Interviewer: The target is UPF0102 protein DR_2282: MPTSRPRGIHQGAAAEARAAAHLESLGREIVRRNYRIPGGEIDLVSREPGGTLVFTEVRQRRQARYGSALDSVTPRKLALMHRAALEYLTRECGRDDLPCRLEVLTIEGEADTGELRLLAVEG

The starting minibinder is: MSLNDKDDEEDKGELPLQLGARKLRMIYEIVDNDSLSKEEKKEFLRKLKKKIKKKFKKIPDPYDKLIGKMFEDIVDSEIEKLN

How does it sit?

Designer: Every structure and binding outcome here is predicted rather than measured. On binder helix 1, L17 nestles among the target's F55, H82, L86 and C100 to L102, and Q18 hydrogen-bonds to the target backbone at D97 and L98. Binder R22 forms a salt bridge with target D96. Binder helix 3 lies along the target from P75 to L86.

Interviewer: With that as the parent, does binding improve with G to S at position 20, L to Y at 24 and I to L at 67?

Designer: No, it is predicted to be far worse. In the parent, G20 grazes target L86, L24 rests on target L86 and T90, and I67 on target A79 and H82. The mutant cannot be placed reliably. Crowding is plausible, but no single substitution can be blamed.

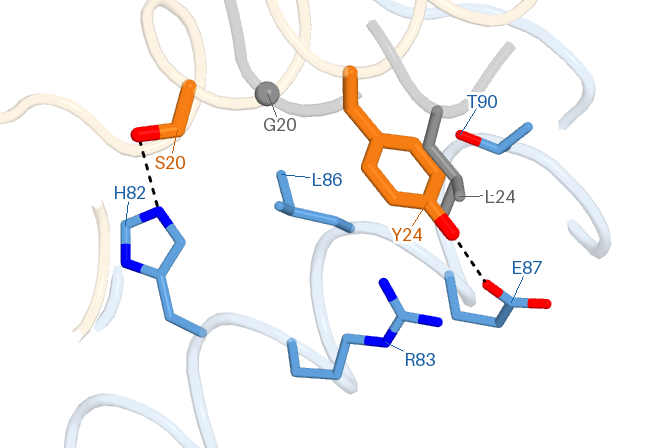
L to Y at 24 and G to S at 20 near target L86 and T90, with old side chains gray, new ones orange and target residues blue. Only one of the repeated predictions is pictured each time, with dashes for its possible hydrogen bonds; the text follows the consensus of the predictions, so the two can differ.

Interviewer: What verdict would you give Q to Y at position 18 with Y to Q at 28?

Designer: Unfavourable; predicted binding falls sharply. The parent's Q18 hydrogen-bonds to a target loop, and its Y28 to target E87. No convincing pose remains, perhaps because both anchors are disturbed together.

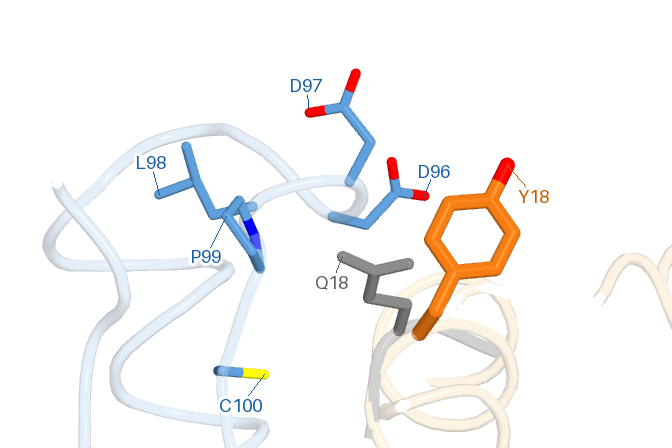
Q to Y at 18, beside target D96 to C100.

Interviewer: Choose a label for Y to N at position 63 with I to L at 74: beneficial, detrimental or neutral.

Designer: Detrimental, in the prediction. Binder Y63 lies against target L78, whereas N63 finds no lasting partner. Binder I74 leans on target R83, which the differently branched leucine only brushes.

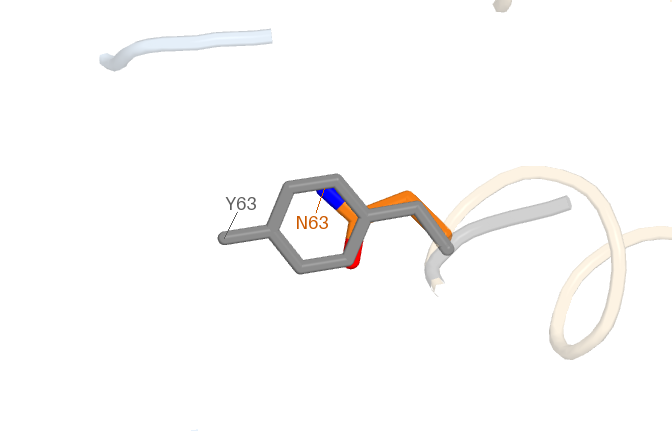
Y to N at 63, with the old binder laid onto the new pose.

Interviewer: Is binding better with A to S at position 21, R to G at 25 and M to E at 70?

Designer: No, it is computed to be far worse, with no dependable pose. The parent's A21 sits against target L89 and D96, R25 skims the target around D96, and M70 covers target R83. Added polarity at packed sites, or glycine loosening the helix, could be responsible.

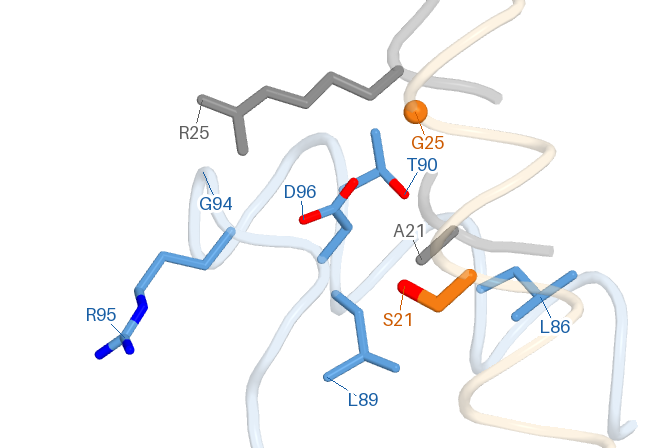
A to S at 21 and R to G at 25, near target L89, T90 and D96.

Interviewer: Your verdict on L to H at position 66 with F to L at 71?

Designer: Neutral; predicted binding is flat, so the parent stays. Binder L66 meets target P75 and F71 meets target L86, while their replacements make only glancing contact. Binder M70 gains packing against target A79, which may compensate.

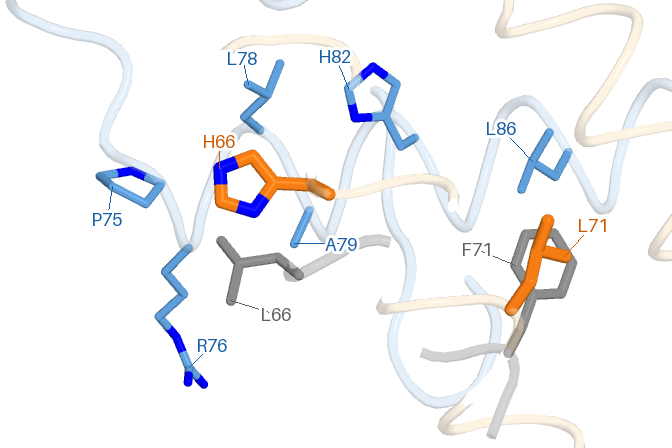
L to H at 66 and F to L at 71, near target P75, H82 and L86.

Interviewer: Which label fits L to A at position 17, A to Y at 21 and F to H at 71?

Designer: Strongly detrimental, as modelled, and no credible complex emerges. Alanine probably cannot fill binder L17's largely hydrophobic site, tyrosine may crowd A21's place against target L89, and histidine is more polar than F71 beside target L86. Their effects cannot be separated.

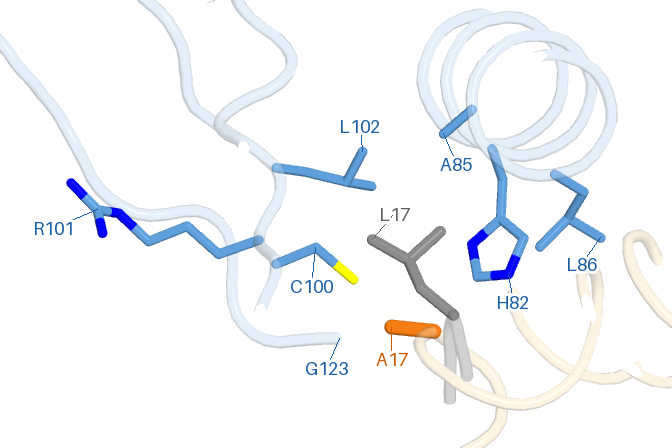
L to A at 17, laid onto the earlier pose near target H82, L86 and L102.

Interviewer: Does Y to N at position 63 alone improve binding?

Designer: No, the prediction is about the same, and the parent is kept. Asparagine rests against target L78 as tyrosine does, so the ring seems dispensable in this background.

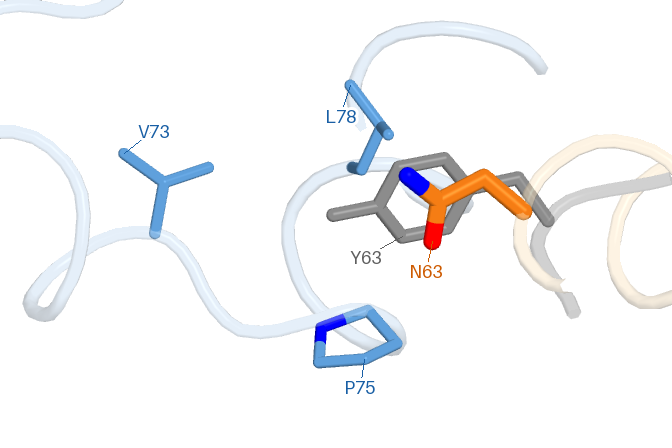
Y to N at 63, near target V73, P75 and L78.

Interviewer: How do you judge I to F at position 67?

Designer: Favourable; predicted binding goes up, and this mutant becomes the parent. Isoleucine contacts target A79 and H82, while phenylalanine settles on H82. An aromatic ring may suit the flat histidine side chain, even though binder Q18 loses its packing against target L98.

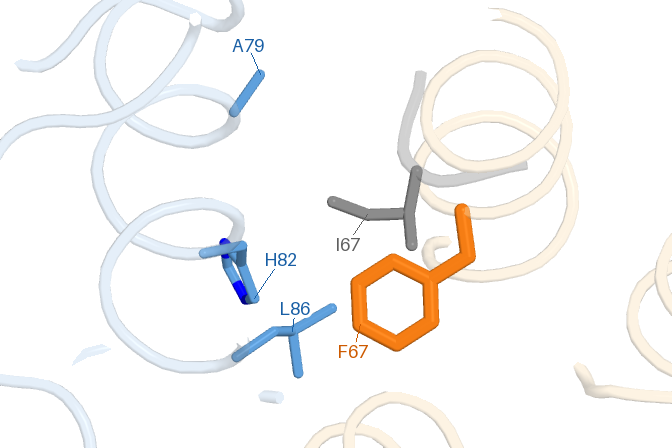
I to F at 67, near target A79, H82 and L86.

Interviewer: Beneficial, detrimental or neutral: D to E at position 32 with D to K at 61?

Designer: Beneficial, by prediction, and both carry forward. Binder position 32 keeps its salt bridge to target R91, while loop position 61 has no stable contact before or after. Glutamate's longer reach or the change in charge might help, but the contacts don't explain the gain.

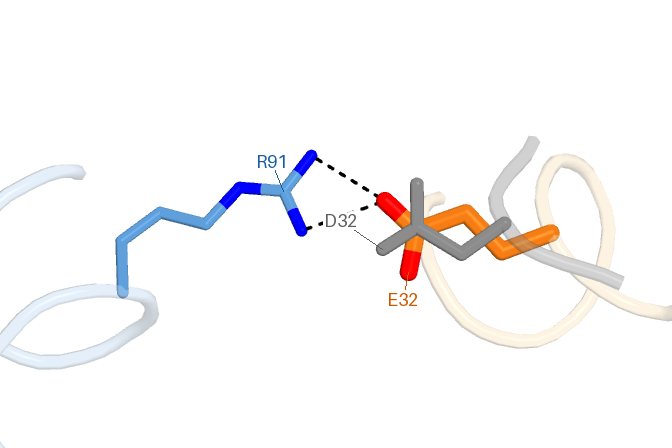
D to E at 32, beside target R91.

Interviewer: Does this parent bind better with Y to N at position 63 and F to L at 71?

Designer: No, it is expected to bind worse. The parent's Y63 now lies against target H82 and G123, and N63 only skims that area. Binder L71 scarcely reaches target L86, which F71 covers. Both smaller side chains seem to loosen helix 3's fit.

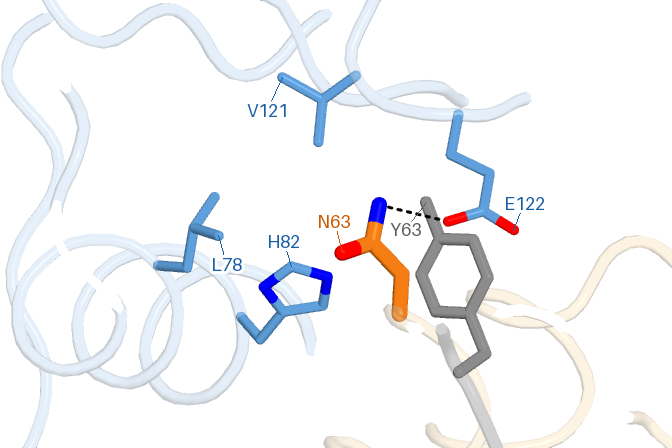
Y to N at 63 near target H82 and E122, with the old binder laid onto the new pose.

Interviewer: What is the verdict on M to L at position 1 with F to L at 71?

Designer: Unfavourable; computed binding goes down. Binder position 1 has no regular partner either way, while position 71 again gives up most of its contact with target L86. That is the likelier cause, though it isn't isolated.

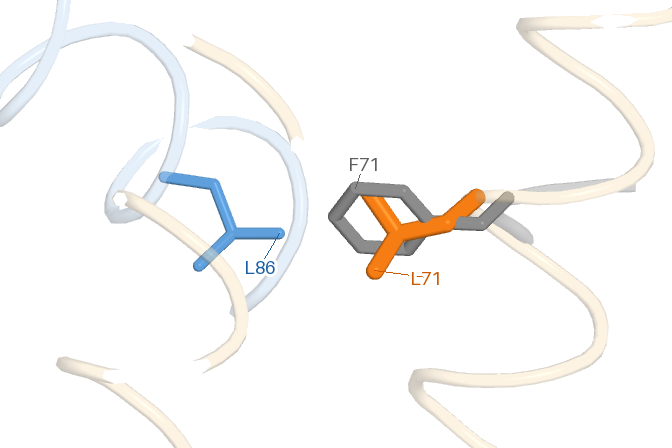
F to L at 71, beside target L86.

Interviewer: How would you label Y to N at position 63 with F to I at 67?

Designer: Detrimental, by a large predicted margin. Binder N63 merely brushes target L78, replacing tyrosine's packing against H82 and G123. In this parent F67 spans target H82 and L86, but isoleucine keeps only H82. The salt bridge from binder R22 to target D96 also disappears.

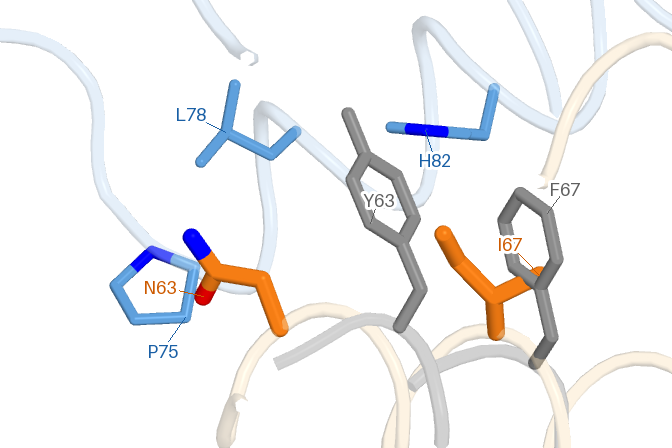
Y to N at 63 and F to I at 67 near target L78 and H82, with the old binder laid onto the new pose.

Interviewer: Is binding better with Q to H at position 18, A to K at 21 and R to K at 25?

Designer: No, far worse in the model, and the binder shifts. Its H18 bonds through backbone to target E122, replacing glutamine's bonds to D97 and L98. Both lysines form salt bridges with target D97, but the bridges from binder R22 and R25 to target D96 are gone. The new pairings apparently cannot repay the displaced fit.

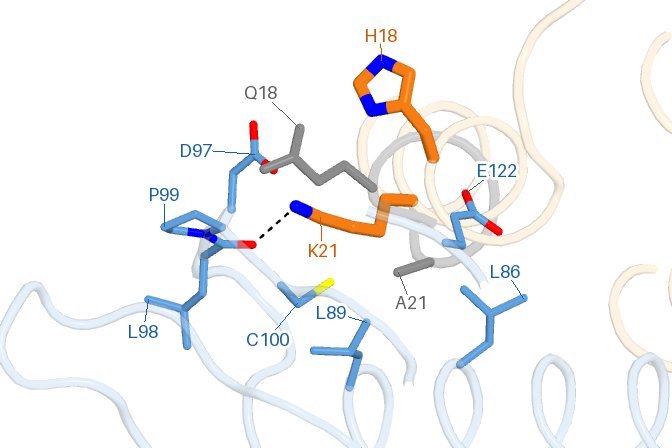
A to K at 21 and Q to H at 18, near target L89, D97, L98 and E122.

Interviewer: Your verdict on M to L at position 1 with Y to N at 63?

Designer: Unfavourable; predicted binding drops steeply. Binder position 1 still has no settled contact. N63 trades tyrosine's packing for a hydrogen bond to the backbone of target E122. Meanwhile binder L17 and F67 lose target L86, and L24 loses target T90, which may outweigh that bond.

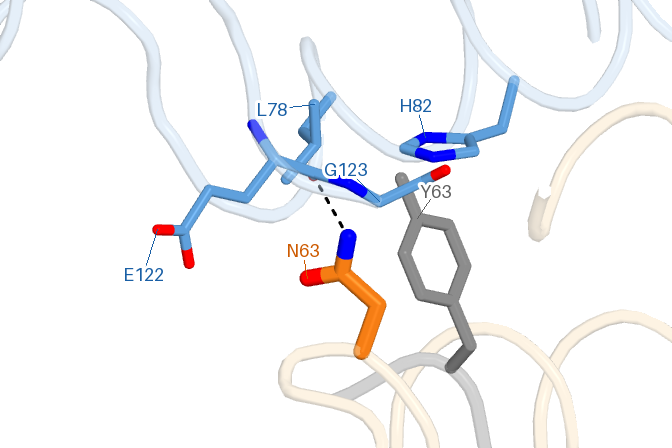
Y to N at 63, near target H82, E122 and G123.

Interviewer: Pick a label for R to K at position 25, D to Q at 64 and F to I at 67.

Designer: Detrimental, as computed. Binder K25 touches target D96 without arginine's salt bridge, and I67 meets target A79 and H82 instead of H82 and L86. Binder position 64 stays unengaged, so the other two substitutions are likelier causes.

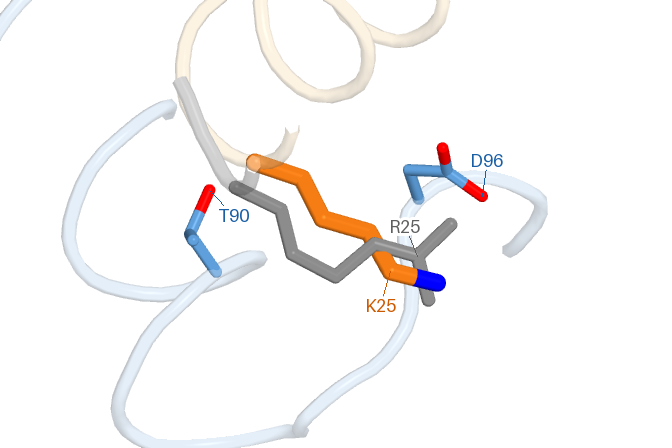
R to K at 25, near target T90 and D96.

Interviewer: Does binding improve with Y to N at position 63, F to I at 67 and F to L at 71?

Designer: Yes, predicted binding is better, and this mutant becomes the parent. Where tyrosine only packed, binder N63 hydrogen-bonds to the backbone of target E122 and, backbone to backbone, with G123. Binder K61 and D64 also close onto G123. I67 keeps phenylalanine's contacts with target H82 and L86, though L71 only grazes L86. Asparagine with either accompanying substitution alone fares worse, so perhaps shrinking all three lets helix 3 settle against the target's chain end.

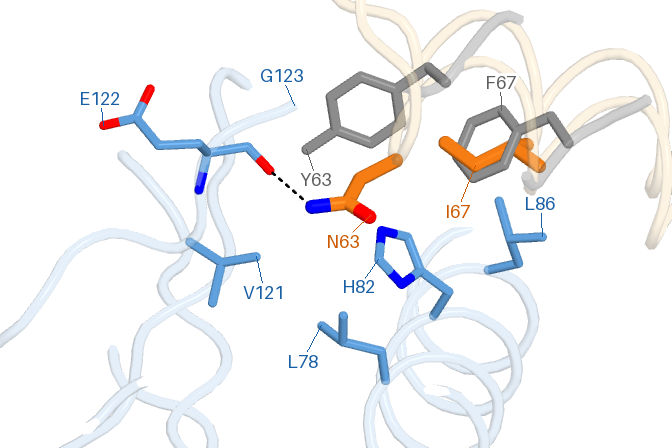
Y to N at 63 and F to I at 67 near target H82, L86, E122 and G123, with the old binder laid onto the new pose.

Interviewer: What verdict goes to Y to Q at position 28 with N to S at 63?

Designer: Unfavourable; modelled binding falls a long way. The parent's Y28 hydrogen-bonds to target R83 and E87 and lies across T90 and R91, a surface glutamine hardly reaches. Binder S63 loses asparagine's bonds to the target's chain end. Both replacements may simply be too short.

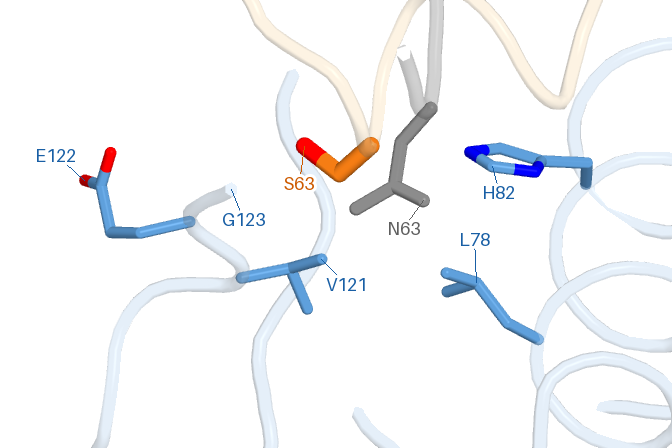
N to S at 63, near target V121, E122 and G123.

Interviewer: Is P to K at position 62 with D to E at 64 beneficial, detrimental or neutral?

Designer: Detrimental, the prediction says. Binder P62 brushes target G123 and D64 rests against it, but neither replacement holds any contact. Binder N63 also loses its backbone bond to G123, suggesting that this fit depends on the local shape of helix 3.

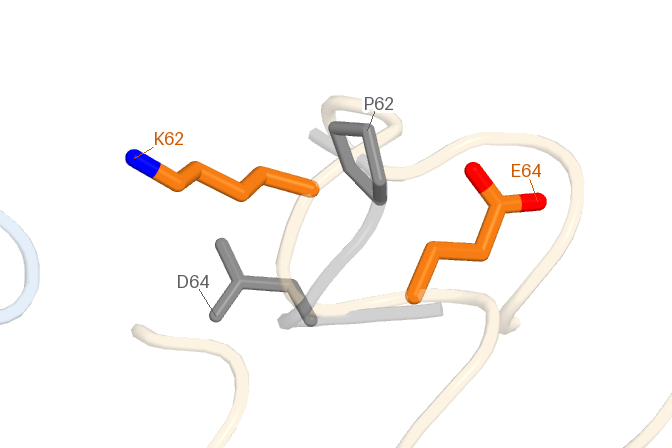
D to E at 64 and P to K at 62, with the old binder laid onto the new pose.

Interviewer: Which design is best overall?

Designer: The predictions favour this one: MSLNDKDDEEDKGELPLQLGARKLRMIYEIVENDSLSKEEKKEFLRKLKKKIKKKFKKIPKPNDKLIGKMLEDIVDSEIEKLN

It carries D to E at position 32, D to K at 61, Y to N at 63 and F to L at 71, with position 67 back to isoleucine. Its interface is confidently modelled, and its predicted binding is far better than the start's.

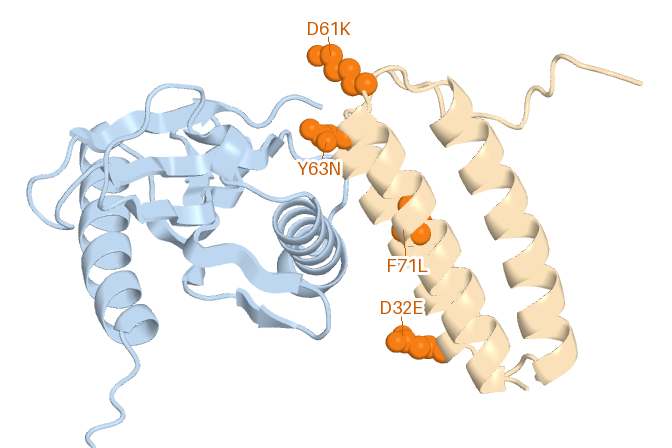
The whole final complex, with the target pale blue, the binder pale orange and side chains differing from the start as orange spheres.

Interviewer: What does this target want from a binder?

Designer: The predictions favour hydrophobic packing along the target helix around H82 and L86, supplied by binder L17, a small A21, L24, I67, M70 and I74. Polar anchors surround it: glutamine at 18 for the backbone of target D97 and L98, arginine at 25 beside target D96, tyrosine at 28 for target R83 and E87, and an acidic residue at 32 for target R91. Most of these positions change only in groups, so their individual roles are inferred.

On helix 3, the predictions favour matched combinations. Aromatics at 63, 67 and 71 do well, and asparagine, isoleucine and leucine together do better, engaging target E122 and G123. They argue against the partial swaps tried between those sets, against combinations that crowd helix 1 or strip its anchors, and against disturbing binder positions 62 to 64 once they hold the target's chain end.